Design review of a minibinder against a plasmid stabilization protein

A phenylalanine on a β-strand, with a lysine and a glutamate nearby, marked the binding site on this plasmid stabilization protein from Candidatus Yanofskybacteria. Together with a second phenylalanine, a valine and an isoleucine, it formed a hydrophobic patch bordered by a charged helix.

Target sequence: MNWSVIITEKAKKSLRRIPRSDYNIISNIIDKLKLNPFLSSVQKLKADTDTWRLRTGNYRIFLKLFPNEKVVFVLNVKRRTATTY

Starting minibinder, 93 residues: EEEEEEEEEELEEFRREFAQAMRVFRRAARRLEGSRRLSRRDRRRLRRLQRRMARLARRVREDGDSLSRSERREILEEAYEVLFELLMLRRRQ

Predicted starting complex, target first:
Amino acid sequence: MNWSVIITEKAKKSLRRIPRSDYNIISNIIDKLKLNPFLSSVQKLKADTDTWRLRTGNYRIFLKLFPNEKVVFVLNVKRRTATTY
Amino acid sequence: EEEEEEEEEELEEFRREFAQAMRVFRRAARRLEGSRRLSRRDRRRLRRLQRRMARLARRVREDGDSLSRSERREILEEAYEVLFELLMLRRRQ
């Protein structure tokens, strides 16, 4: 029933570099992926590769889904570029 | 100033993460082995992935709680790499 969420070492490295409050928010979202990886904030990047992007605050979380195995890889977490005018 | 509690939590998390990777790997590998459509090249790849994962499992079994933080990270990194490669191989079938 539940999906296995695997956080790659690359993604963990990125997560260790962010502020604790942001980490807690992202961690809660990752826990929700265990129940349903198709959250409303998740958008498919490419139709034929099951590569997805999740947006939360100043971050983008890149996912790879393997539905037959019910596995989600968190491939990377990137900070969005700040916009200055 | 690091708490012994924090190290115990990290060790428990490592055990859970590695066990999870192993369960997913074994299930996917069994399904792939049952496929009669694997090429000779892909069958060799599967065997290499299985050997790599078995080697990691032996390290975890034999070294257990004596694995350092860096050794645990190294093991998980390789285990996830091996698992990812297996799942990608299966997808291409």

The binder faced the site with helices 1 and 3. A script chose substitutions in the binder, and each round was built on and compared with the incumbent, the best design up to that point. All structures and outcomes here were computed, and none was measured.

Round 1 combined Q20→T in helix 1 with L87→R in helix 3. Q20 had grazed target S4, V5 and I6, while L87 had nestled among target F66, E69, V71 and F73. The predicted binding outlook was strongly negative. The variant could not be placed reliably on the target. Forcing a charged arginine into a mostly hydrophobic patch was the likelier cause, although neither substitution was tested alone.

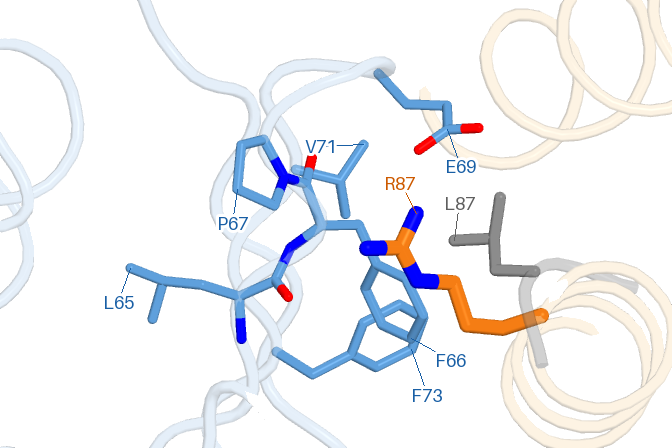
L87→R, laid onto the earlier design's pose, with the old side chain gray, the new one orange and target residues, including F66, E69, V71 and F73, blue. These views use one predicted model apiece and draw its polar contacts as dashes; the text follows the consensus of the predictions, so the two can differ.

Round 2 made E77→V in helix 3, where the glutamate had rested against target E9. The substitution appeared detrimental to predicted binding. No dependable model of the complex emerged. Removing an acid beside another acid might have been expected to help, so the contacts did not explain the loss. Valine's poor fit to helical backbones may have contributed.

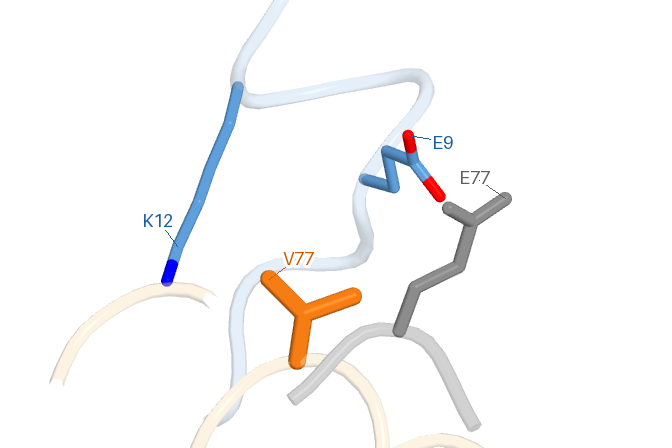
E77→V with target E9 and K12.

Round 3 tried E17→W in helix 1, replacing a glutamate that had formed a salt bridge with target K12. The computed verdict was reduced binding. The tryptophan lay against K12 but offered no opposite charge, suggesting that contact with a large ring could not make up for the lost ion pair.

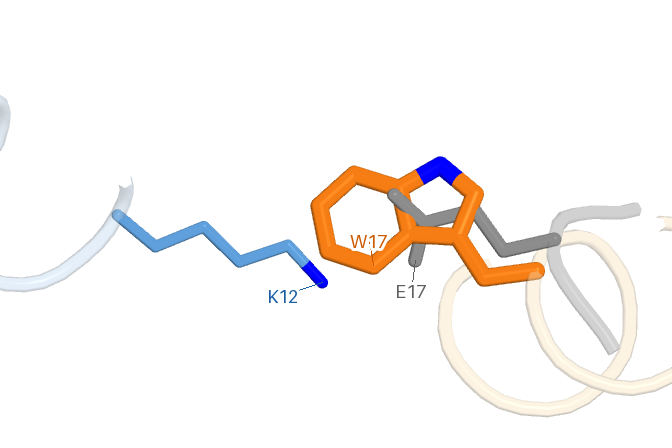
E17→W with target K12.

Round 4 put a smaller side chain in place of the same partner of target K12, through E17→V. Its modelled binding outlook was negative. The binder's placement became uncertain. Valine and tryptophan differ greatly in size, so their shared lack of negative charge was the simplest explanation for both results.

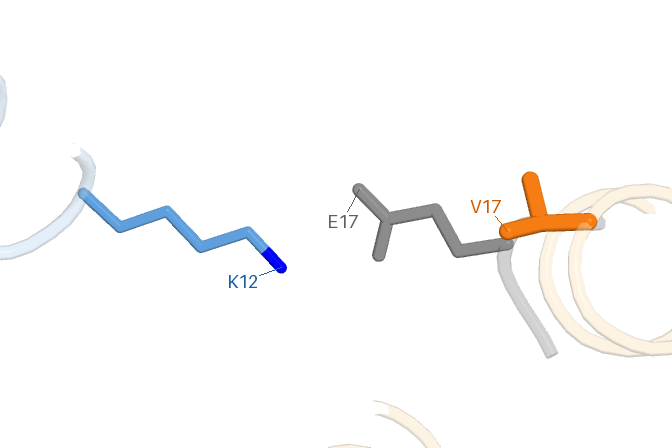
E17→V with target K12.

Round 5 made R90→Y near the end of helix 3, where the arginine had lain along target E69 and formed a salt bridge with it. The substitution appeared harmful to predicted binding. Tyrosine still touched E69, but the salt bridge was gone, which probably accounted for the decline.

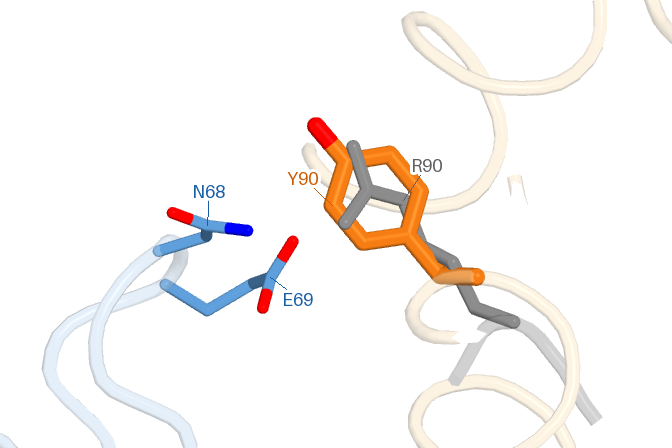
R90→Y with target N68 and E69.

Round 6 reversed a charge in helix 3 with R73→E. The arginine had sat close to the similarly positive target R16. The computed verdict was essentially unchanged binding, and the incumbent stayed. The new glutamate lay near target E9, apparently exchanging one repulsion for another.

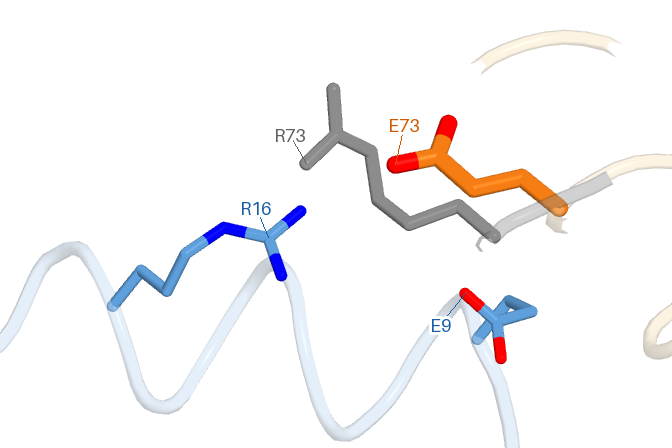
R73→E with target E9 and R16.

Round 7 tried R90→K, again replacing the arginine that had leaned on and paired with target E69. The predicted binding outlook was positive, and this variant became the incumbent. Lysine kept the salt bridge without lying as closely along E69. Set beside the tyrosine result, this suggested that charge mattered more here than surface contact. Lysine's compact charged tip may have suited the geometry, though the contacts did not establish why it surpassed arginine.

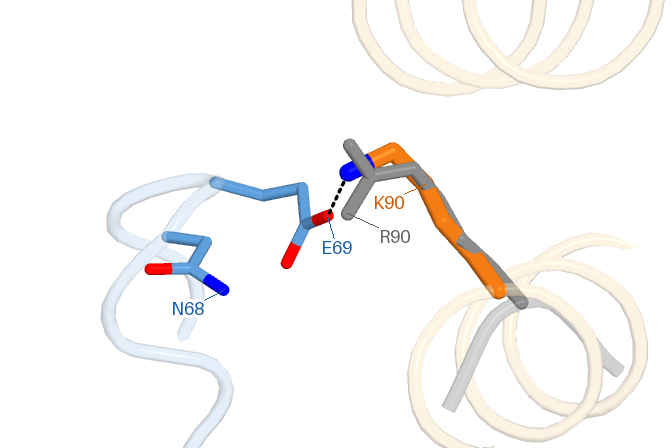
R90→K with target N68 and E69.

Round 8 made L76→K in helix 3, where the leucine had only brushed target E9 and K12. The substitution appeared inconsequential for modelled binding and was not kept. The lysine formed a salt bridge with E9 but also approached the positive K12. Elsewhere, binder E13 paired with target K12 and binder Y80 reached target T8. Repulsion and the cost of stripping water from charged groups may have cancelled these gains.

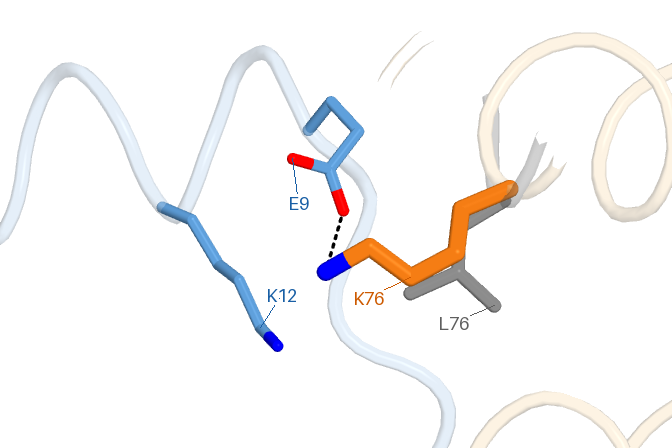
L76→K with target E9 and K12.

Round 9 returned to the binder arginine near target R16, with R73→H. The verdict was little change in predicted binding, so R73 remained. Histidine escaped the repulsion, touched target E9 and hydrogen-bonded to it. That this brought no clear benefit, much like glutamate before it, implied that position 73 contributed little.

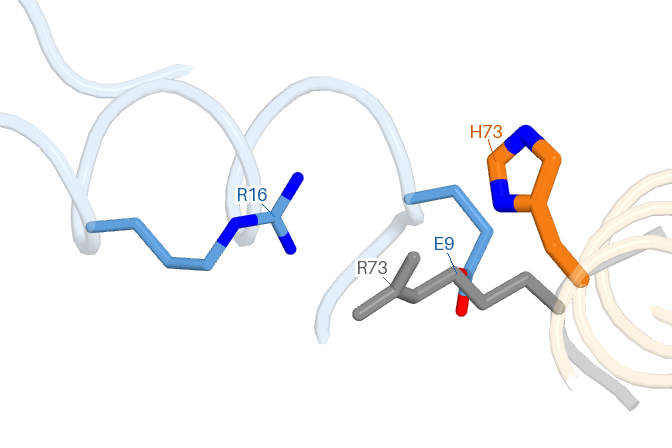
R73→H with target E9 and R16.

Round 10 paired L83→Q with F84→R in helix 3. L83 had pressed against target F73, and F84 against target K64, F66 and F73. The computed binding outlook was sharply negative. No trustworthy bound arrangement was found. Polar side chains presumably covered the target's aromatic rings poorly, and arginine could also have been repelled by K64, but the loss could not be assigned to either substitution.

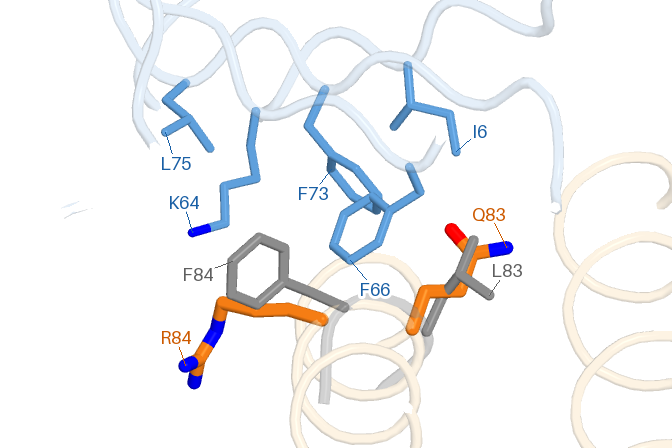
L83→Q and F84→R, laid onto the earlier design's pose, with target I6, K64, F66, F73 and L75.

Round 11 made Y80→W in helix 3, where the incumbent's tyrosine had rested on target I6. The substitution appeared severely detrimental to predicted binding. Tryptophan still touched I6, so the contacts did not account for the drop. One possibility was that its bulkier double ring hindered the seating of the helix against the target's strands.

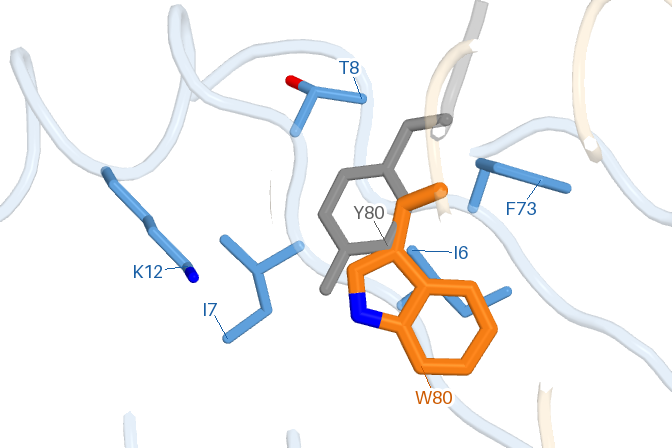
Y80→W with target I6, I7, T8, K12 and F73.

Round 12 tried V24→I in helix 1, where the valine had met target V71. The computed verdict was improved binding, and I24 joined K90 in the incumbent. Isoleucine kept the contact with V71, while binder L87 lost its contact with target F73. The extra carbon plausibly filled the space beside V71 more snugly while preserving the branched, nonpolar character of the position.

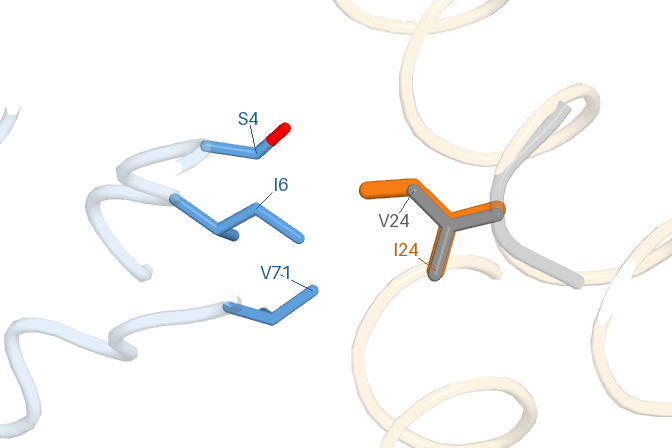
V24→I with target S4, I6 and V71.

Round 13 applied E17→W to this newer incumbent, in which the glutamate still paired with target K12. The predicted binding outlook was negative. Tryptophan again lay against K12 with no salt bridge, and binder R73 was no longer close to target R16. Relief of that repulsion evidently did not compensate, which strengthened the case for an acid at position 17.

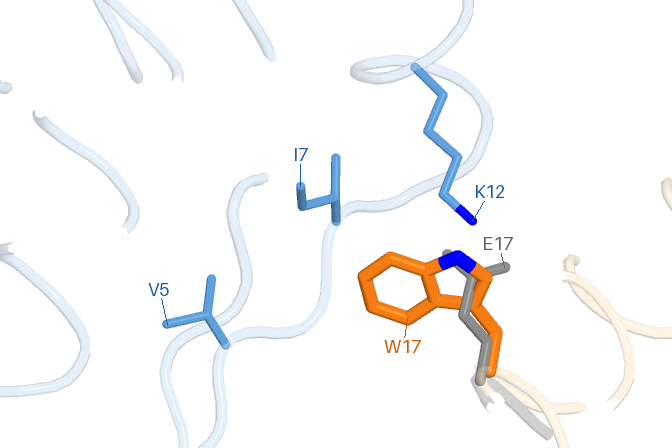
E17→W with target V5, I7 and K12.

Round 14 made L76→R at the leucine that had skimmed target E9 and K12. The substitution appeared neutral for modelled binding and was set aside. Like lysine, arginine paired with E9 while sitting near K12, and binder E13 again gained a salt bridge to target K12. With opposite charges so close together on the target helix, attraction to one seemed to be offset by repulsion from the other.

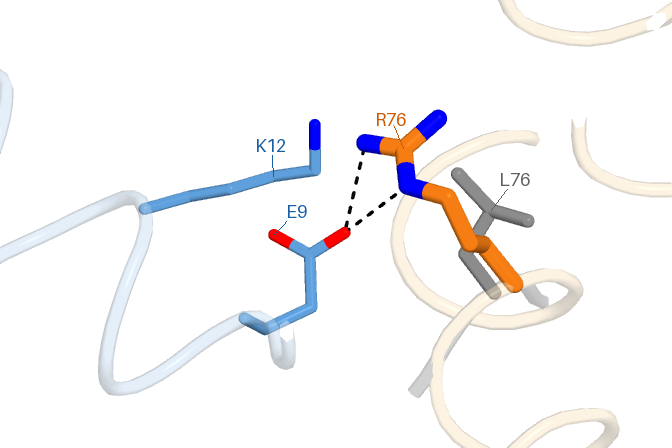
L76→R with target E9 and K12.

Round 15 combined E77→Q and K90→Y in helix 3. E77 had lain against target E9, and K90 had formed the salt bridge with target E69. The verdict was weaker predicted binding. Glutamine made only faint contact with E9, tyrosine touched E69 without pairing its charge, and binder L87 regained target F73. The lost salt bridge was a likely contributor, since tyrosine alone had been unfavorable there in round 5, while the effect of glutamine remained unresolved.

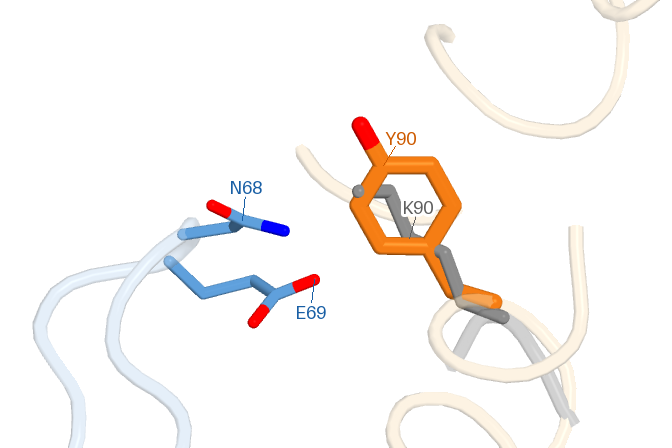
K90→Y with target N68 and E69.

Round 16 tried L87→F, at the helix 3 leucine then seated among target F66, E69 and V71. The modelled binding outlook was strongly negative. Phenylalanine kept those neighbors and reached target F73 as well, but binder L83 lost F73 and binder R73 moved away from target R16. These changes along the helix suggested that the larger, rigid ring had displaced it. Hydrophobicity alone seemed insufficient at a position where shape also mattered.

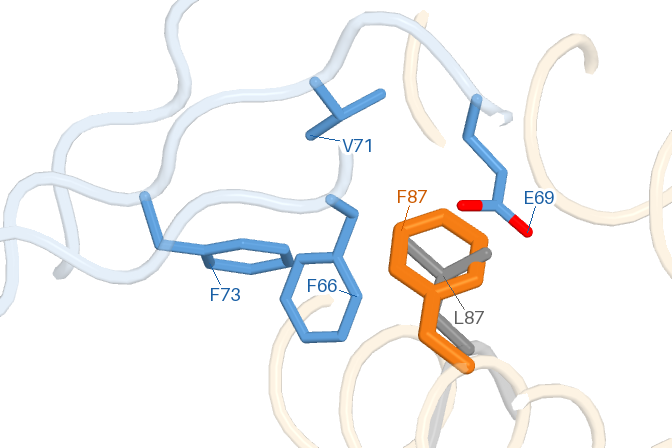
L87→F with target F66, E69, V71 and F73.

Round 17 combined Y80→H and R91→Q in helix 3. Y80 had touched target I6 and T8. R91 had lain against target D50 and F66, with a salt bridge to D50 and a hydrogen bond to the backbone of target L65, but close to the positive target K64. The pair appeared beneficial to predicted binding, and both were kept. Histidine retained I6 and lost T8. Glutamine gave up D50 and L65, stayed on F66 and hydrogen-bonded to K64. Turning a repulsion into a hydrogen bond may have outweighed the lost salt bridge, or the smaller ring may have fitted better over I6. Neither substitution was isolated, so neither could take the credit.

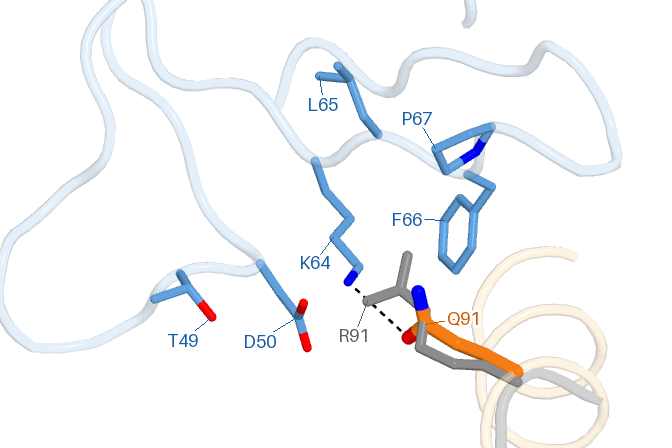
R91→Q with target T49, D50, K64, L65, F66 and P67.

The best design overall came from round 17 and carried V24→I, Y80→H, R90→K and R91→Q. It was predicted to bind far better than the starting design, and its interface was modelled with confidence.

Final sequence: EEEEEEEEEELEEFRREFAQAMRIFRRAARRLEGSRRLSRRDRRRLRRLQRRMARLARRVREDGDSLSRSERREILEEAHEVLFELLMLKQRQ

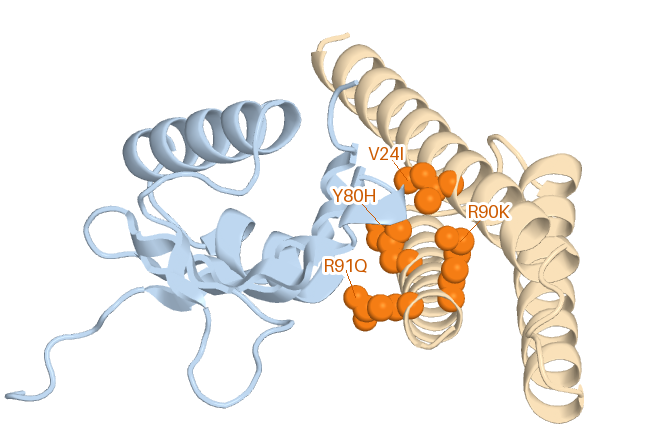
The final complex, with the target pale blue, the binder pale orange and the side chains that differ from the start shown as orange spheres.

The predictions favored a closely fitted hydrophobic center over target F66, V71 and F73, supplied by binder I24, L83, F84 and L87, with the untested M88 alongside. Isoleucine was preferred to valine at position 24, and leucine to phenylalanine at 87. Around that center they favored an acid at binder position 17 for target K12 and a base at 90, preferably lysine, for target E69. Histidine at 80 over target I6 and glutamine at 91 beside target K64 were supported as a pair, and glutamate remained the best residue tried at 77. Binder positions 73 and 76, facing mixed charges, tolerated substitution without benefit. The predictions argued against trading the salt bridges at 17 and 90 for uncharged contact, and most strongly against larger rings at 80 or 87 and against variants that brought charged or polar side chains into the hydrophobic center.